Mutating a minibinder against a bacterial acyl-CoA thioesterase

The binder covers a surface of a bacterial acyl-CoA thioesterase made up of an exposed beta-strand edge, a neighboring helix and the surrounding loops. It is a 66-residue minibinder whose second strand pairs with that edge while its first helix lies alongside. All structures and binding effects here are computed, and only experiments could confirm them.

Target sequence: MLSKDLSNYHDWHRTQLKIRFADLDKLAHVNNAKYLTYLESARIEYFQQIIGEEVNWSKQGIILAKASIDFLLPIQLEDIAVSVYTKCTRIGSKSFDLSYVITKDQGRIVASTGFTALVCFDYSENKTIEIPEKWRAKLEKN

Starting binder: LTLTSRIPLNEANEEAFYRKMDELQDELLRKANGGGDPNLWGVTIVFETTPDPDDPNYLVITARVV

Modelled complex:
Amino acid sequence: MLSKDLSNYHDWHRTQLKIRFADLDKLAHVNNAKYLTYLESARIEYFQQIIGEEVNWSKQGIILAKASIDFLLPIQLEDIAVSVYTKCTRIGSKSFDLSYVITKDQGRIVASTGFTALVCFDYSENKTIEIPEKWRAKLEKN
Amino acid sequence: LTLTSRIPLNEANEEAFYRKMDELQDELLRKANGGGDPNLWGVTIVFETTPDPDDPNYLVITARVV
């Protein structure tokens, strides 16, 4: 019951986050700034669960080429929890897109959508690189 | 309304991008709201990163409301 999924995103990775009193603005709505924090938390969990290793940002990493986030509906403390659904929706040779949906009411109500376009980059050689094969294999399955 | 900032290439990583996006988003929403309620609804914020045309050691990140 508490983990029920009423969303249209059952094949996406689901991250469930509790709404904290500290997340609220003076109008008792979750601050817009926190929506971006929810996406970051979901992306971190997605990488950990799907790729299964830490990324060495000092040598092989990612450049965020583009990101988008919309603010559709407020989230309030009475909503108790948000579920963020994450999926790799495009895989190129050197880049991939992660798409996100922030929901409330056990996934039934969409409060925000977004995406990040990520480019694989070698910081030591200062150049774009192909998606590492171990990452590509995992992204393609999920 | 478009805001622009720079990230040194040798300091760029995912944490640095998110920190910069948070700063730009906060300023965008504050300016768009005129000092009232910091939240806006029905808007989209878009971030884009490009090489700095004047200095190859920097990336330029822009943020705008759409």

Each mutant is made from the working design, the best binder so far, and compared with it. Mutations always refer to the binder.

What does A12L/T49W do? The binder's loop residue A12 touches target Y123 and bonds to it through the backbone. Binder T49, on the second strand, pairs with target A65 and hydrogen-bonds to the backbone of target L64.

Result: Predicted binding is far weaker. The A65 pairing survives, but the hydrogen bonds to Y123 and L64 disappear. The larger side chains may crowd this end of the interface, though neither is tested alone.

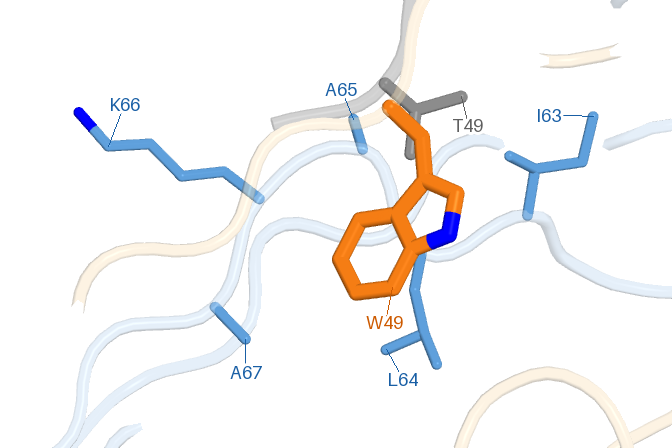
T49W beside target L64, A65 and K66, with the old side chain gray, the new one orange and target residues blue. These views use one predicted model apiece and draw its polar contacts as dashes; the text counts only contacts that most of the models share.

How does N13F/N39Q fare? Both are loop positions. Binder N13 grazes target Y123, while binder N39 hydrogen-bonds to the target's D25 and the backbone of its V30 and N32.

Result: The mutant comes out behind in the prediction. Q39 makes only faint contacts. F13 reaches target I63 and L64, while binder F17 loses I63 and binder A12 loses its bond to Y123, suggesting that the new ring displaces its neighbors.

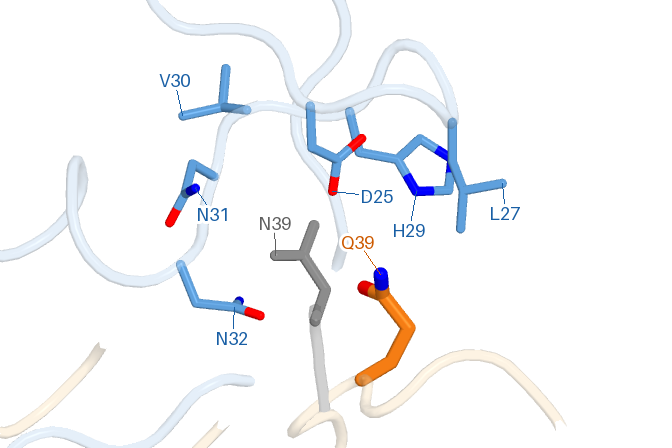
N39Q near target D25, V30 and N32.

Does L40M matter? Binder L40 lies in a loop, its backbone hydrogen-bonded to target N32.

Result: Predicted binding is about the same, and the mutation is not kept. The bond persists, as expected for one that does not use the side chain.

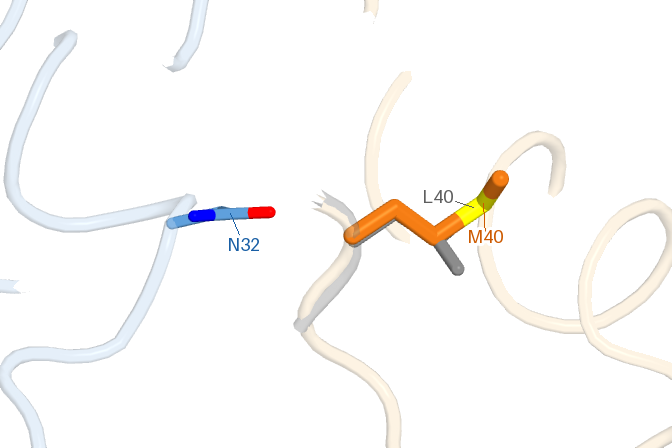
L40M next to target N32.

What about N39Q alone, which lengthens the side chain bonded to target D25, V30 and N32?

Result: The predicted effect is neutral. Glutamine holds D25 but gives up the backbone bonds. This points to N13F as the likelier liability in the earlier pair.

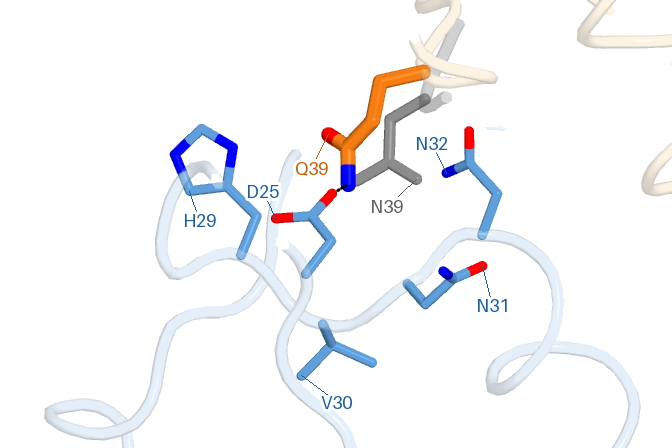
N39Q with target D25, H29, V30 and N32.

What follows from A12F/F47Y? Binder A12 bonds to target Y123, and binder F47, on the second strand, pairs with and rests against target A67.

Result: The pair is expected to reduce affinity greatly. Y47 keeps the A67 contacts, while F12 touches Y123 without the hydrogen bond. Bulk at position 12 is again a suspect, although the added hydroxyl at 47 could contribute.

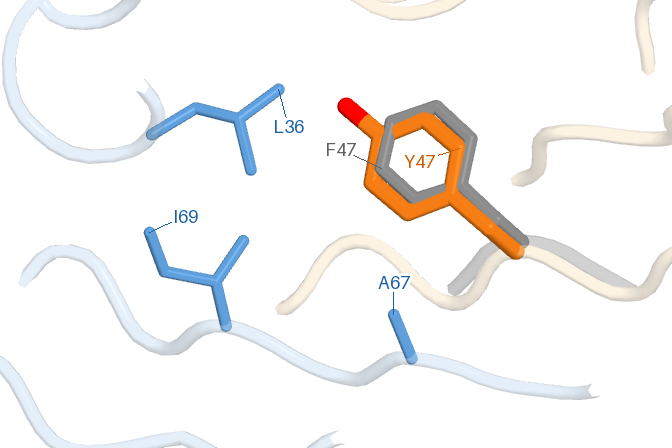
F47Y among target L36, A67 and I69.

How does Y18R/N39L compare? Binder Y18, on the first helix, leans against target E40, and binder N39 bonds to target D25, V30 and N32.

Result: The predicted effect is negative. R18 gains a salt bridge to E40 and a hydrogen bond to target T37, but leucine cannot replace the asparagine's bonds, and binder L40 loses its bond to N32. An attractive new charge pair does not guarantee a net gain.

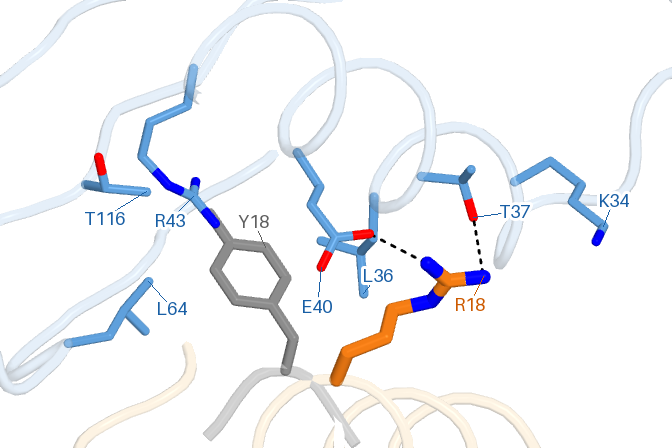
Y18R facing target T37, E40 and R43.

What happens with N39Q/I45V? Alongside the change at N39, the partner of target D25, this shortens binder I45, a strand residue that pairs with target I69 and touches target F71.

Result: The prediction is essentially unchanged. Valine preserves both strand contacts. Q39 only brushes target H29, so the original hydrogen bonds at 39 appear dispensable.

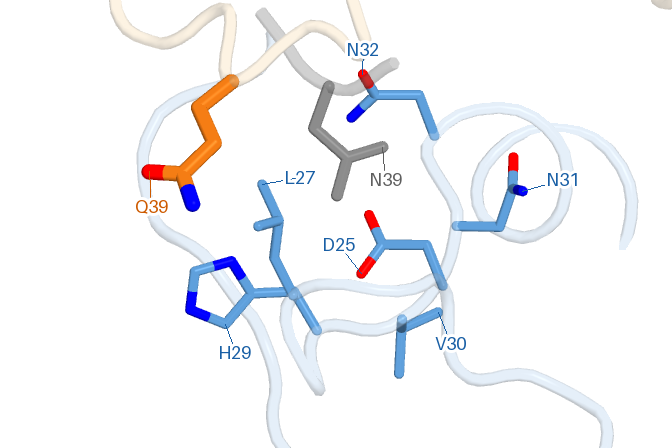
N39Q beside target D25, H29 and N32.

What is the effect of E14D/L40N? Binder E14, on the first helix, forms a salt bridge with target R43 and touches target W57. The backbone of binder L40 bonds to target N32.

Result: These mutations are predicted to diminish binding. D14 keeps the salt bridge but sits near the like charge of target E40, and N40 loses the backbone bond. Charge repulsion, a disturbed loop or both could be responsible.

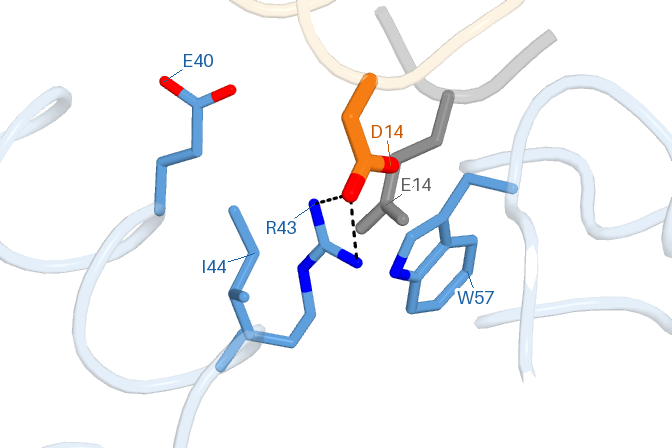
E14D near target E40, R43 and W57.

Where does N13F/L40I land? Binder N13 has only glancing contact with target Y123, and binder L40 bonds to target N32.

Result: It comes out behind in the prediction. I40 keeps its bond. F13 again settles against target I63 and L64, with the same losses at binder A12 and F17 as before, which strengthens the suspicion that this ring disrupts the local fit.

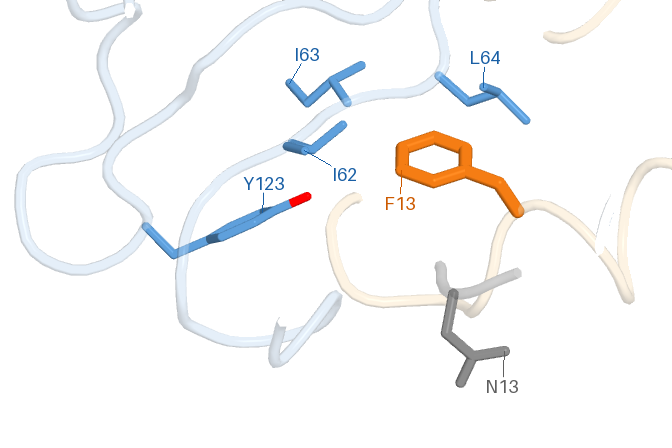
N13F near target I63, L64 and Y123, with the old binder laid onto the new pose.

What does F47L do, replacing the ring that rests against target A67?

Result: Predicted affinity holds steady. Leucine keeps the strand pairing and also reaches target L36, while binder A12 trades its bond to target Y123 for one to the backbone of target L64. An aromatic ring seems unnecessary at 47.

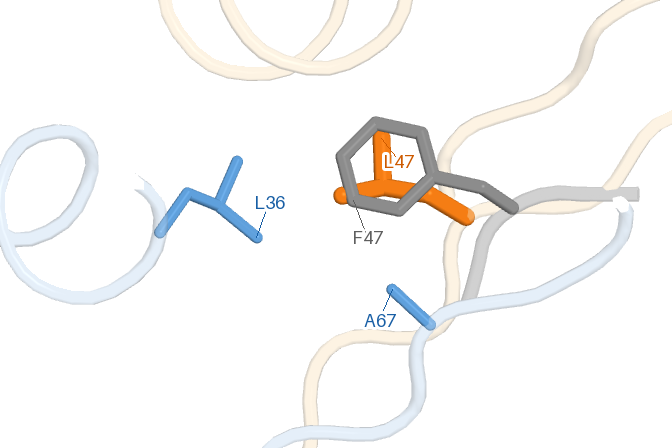
F47L with target L36 and A67.

And F47M, which puts a flexible side chain opposite target A67?

Result: This mutant is also level in the prediction. Methionine keeps the backbone pairing and touches target L36, and binder A12 switches partners in the same way. The site apparently accepts several nonpolar shapes.

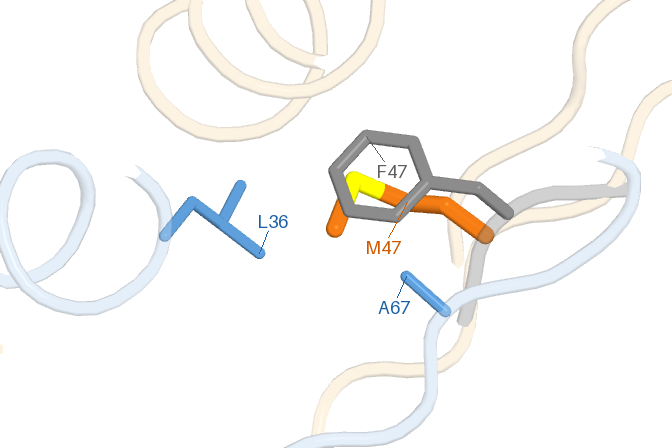
F47M with target L36 and A67.

How does F17L/V43T perform? Binder F17, on the first helix, lies against target I63 and L64, and binder V43 pairs with the backbone of target F71.

Result: Predicted binding is weaker. Both positions keep those contacts, although binder N39 loses its hold on target V30 and N32. Similar losses are tolerated in other mutants, so the contacts offer no clear explanation.

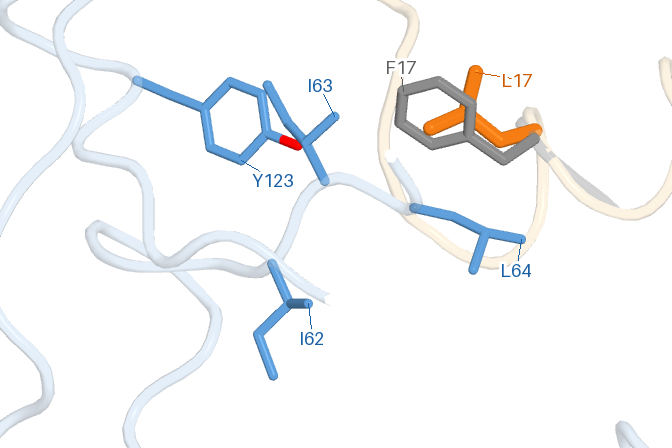
F17L beside target I63, L64 and Y123.

What if Y18G removes the helix side chain that meets target E40?

Result: Little change in affinity is expected. Glycine makes no lasting target contact, and binder F47 now touches target L36. The tyrosine seems to contribute little in this setting.

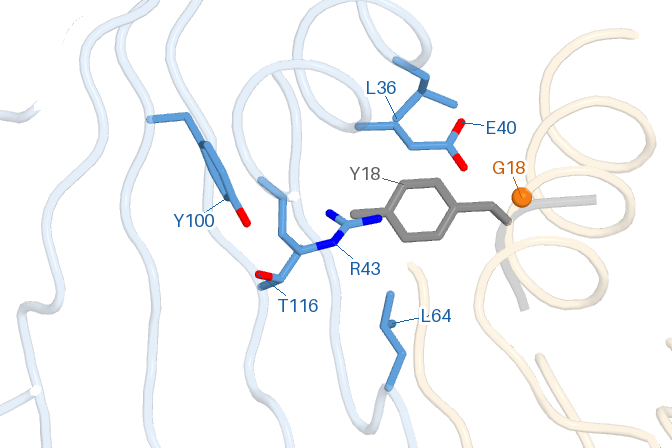
Y18G opposite target L36, E40 and R43.

What does F47H bring, with a smaller, polar ring at the position touching target A67?

Result: The mutation is expected to reduce affinity. Histidine retains the A67 contacts, while binder N39 loses its bonds to target V30 and N32. Since leucine and methionine are tolerated, polarity probably suits this nonpolar patch poorly.

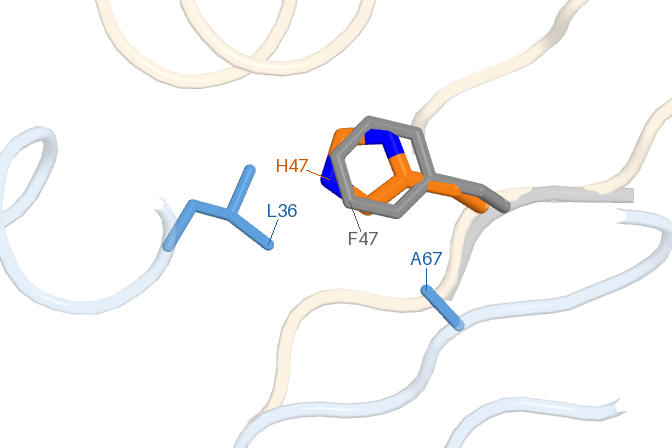
F47H near target L36 and A67.

How does N39Y turn out, placing a ring where asparagine bonds to target D25, V30 and N32?

Result: The predicted effect is negligible. Tyrosine merely skims N32, and the backbone bond from binder L40 to N32 also goes. These loop hydrogen bonds again look nonessential.

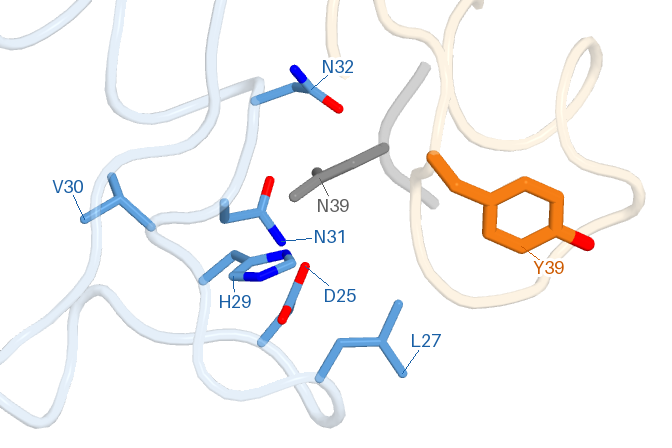
N39Y by target D25, V30 and N32.

What about Y18I, another replacement for the residue leaning on target E40?

Result: Predicted binding is weaker, so the starting binder remains the working design. Isoleucine still touches E40, and the contacts do not explain the drop. Because glycine is tolerated, an awkward fit of the beta-branched side chain is more plausible than a need for tyrosine.

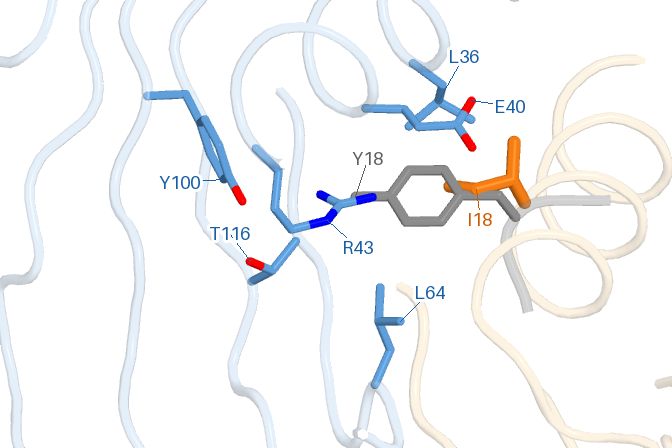
Y18I facing target L36, E40 and R43.

What comes of D22E/W41F? Binder D22, on the first helix, scarcely reaches target A33 and L36. The binder's loop residue W41 nestles among target Y35, F71, L73 and P74.

Result: The pair is expected to enhance affinity, and this mutant becomes the working design. E22 rests against A33 and L36 and hydrogen-bonds to target T37. It approaches the like charge of target E40, but binder R19 gains a salt bridge to that residue. F41 exchanges Y35 for target L72. Longer reach at 22, a better-fitting ring at 41 or both may account for the gain.

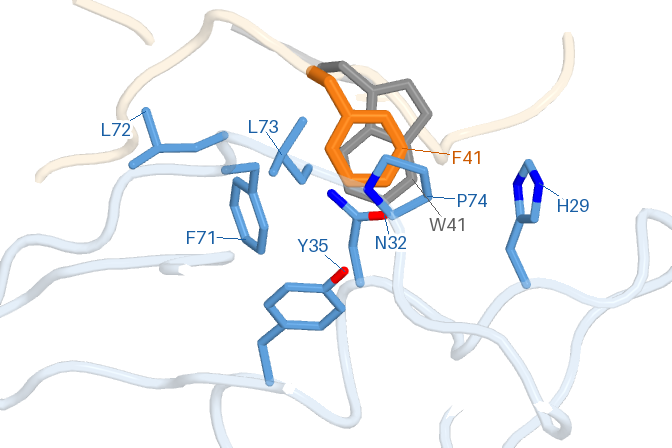
W41F among target Y35, F71, L72, L73 and P74.

What does Q25V do? In the working design, binder Q25 on the first helix touches target L36 and F71 and hydrogen-bonds to the backbone of target N32.

Result: The mutant comes out ahead in the prediction and is kept. Valine gives up the hydrogen bond but contacts target N32, A33, L36 and F71. Binder N39 lets go of N32, and binder E48 loses its salt bridge to target K66. A compact hydrophobic side chain probably matches this largely nonpolar patch better than an amide does.

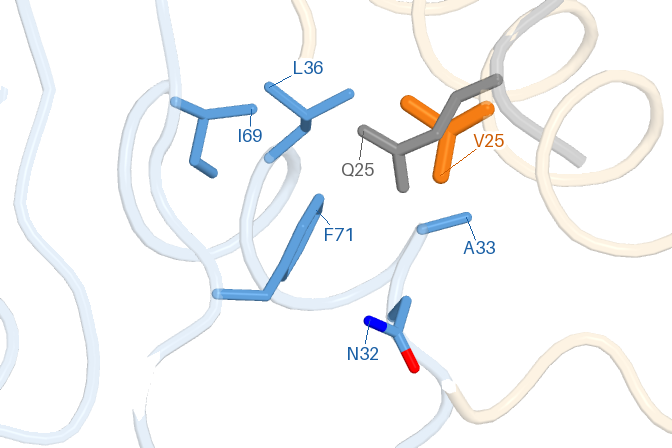
Q25V beside target N32, A33, L36 and F71.

The best design overall carries D22E/Q25V/W41F. Its predicted binding is stronger than the starting binder's, and its interface is modelled with confidence.

Final binder: LTLTSRIPLNEANEEAFYRKMEELVDELLRKANGGGDPNLFGVTIVFETTPDPDDPNYLVITARVV

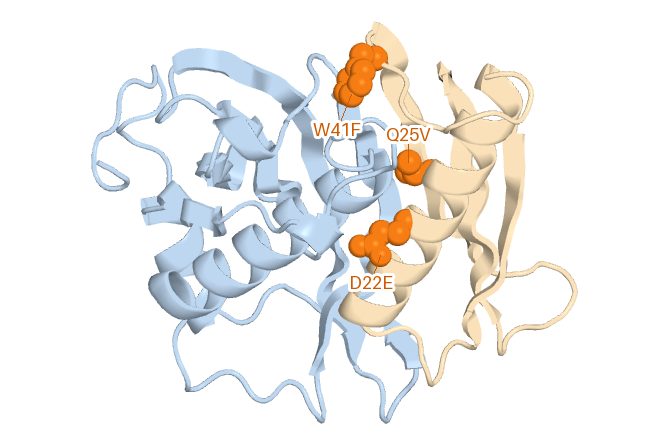
The whole final complex, with the target pale blue, the binder pale orange and side chains that differ from the start as orange spheres.

Against this target, the predictions favor a binder strand whose backbone, at positions 42, 43, 45, 47 and 49, pairs with target F71, I69, A67 and A65. Nonpolar side chains suit its middle: isoleucine or valine at 45, and phenylalanine, leucine or methionine at 47. On the binder's helix, F17 and M21 cover the area around target L64, E14 pairs with target R43, and valine is favored over glutamine at 25, against target A33, L36 and F71. Glutamate at binder position 22 and phenylalanine at 41 are favored as a pair, whereas position 39 tolerates losing its hydrogen bonds.

The predictions disfavor histidine at binder position 47 and isoleucine at 18. Less certainly, because the evidence comes from double mutants, they argue against bulky residues at 12 and 13, near target Y123, and against the combinations E14D/L40N, F17L/V43T and Y18R/N39L.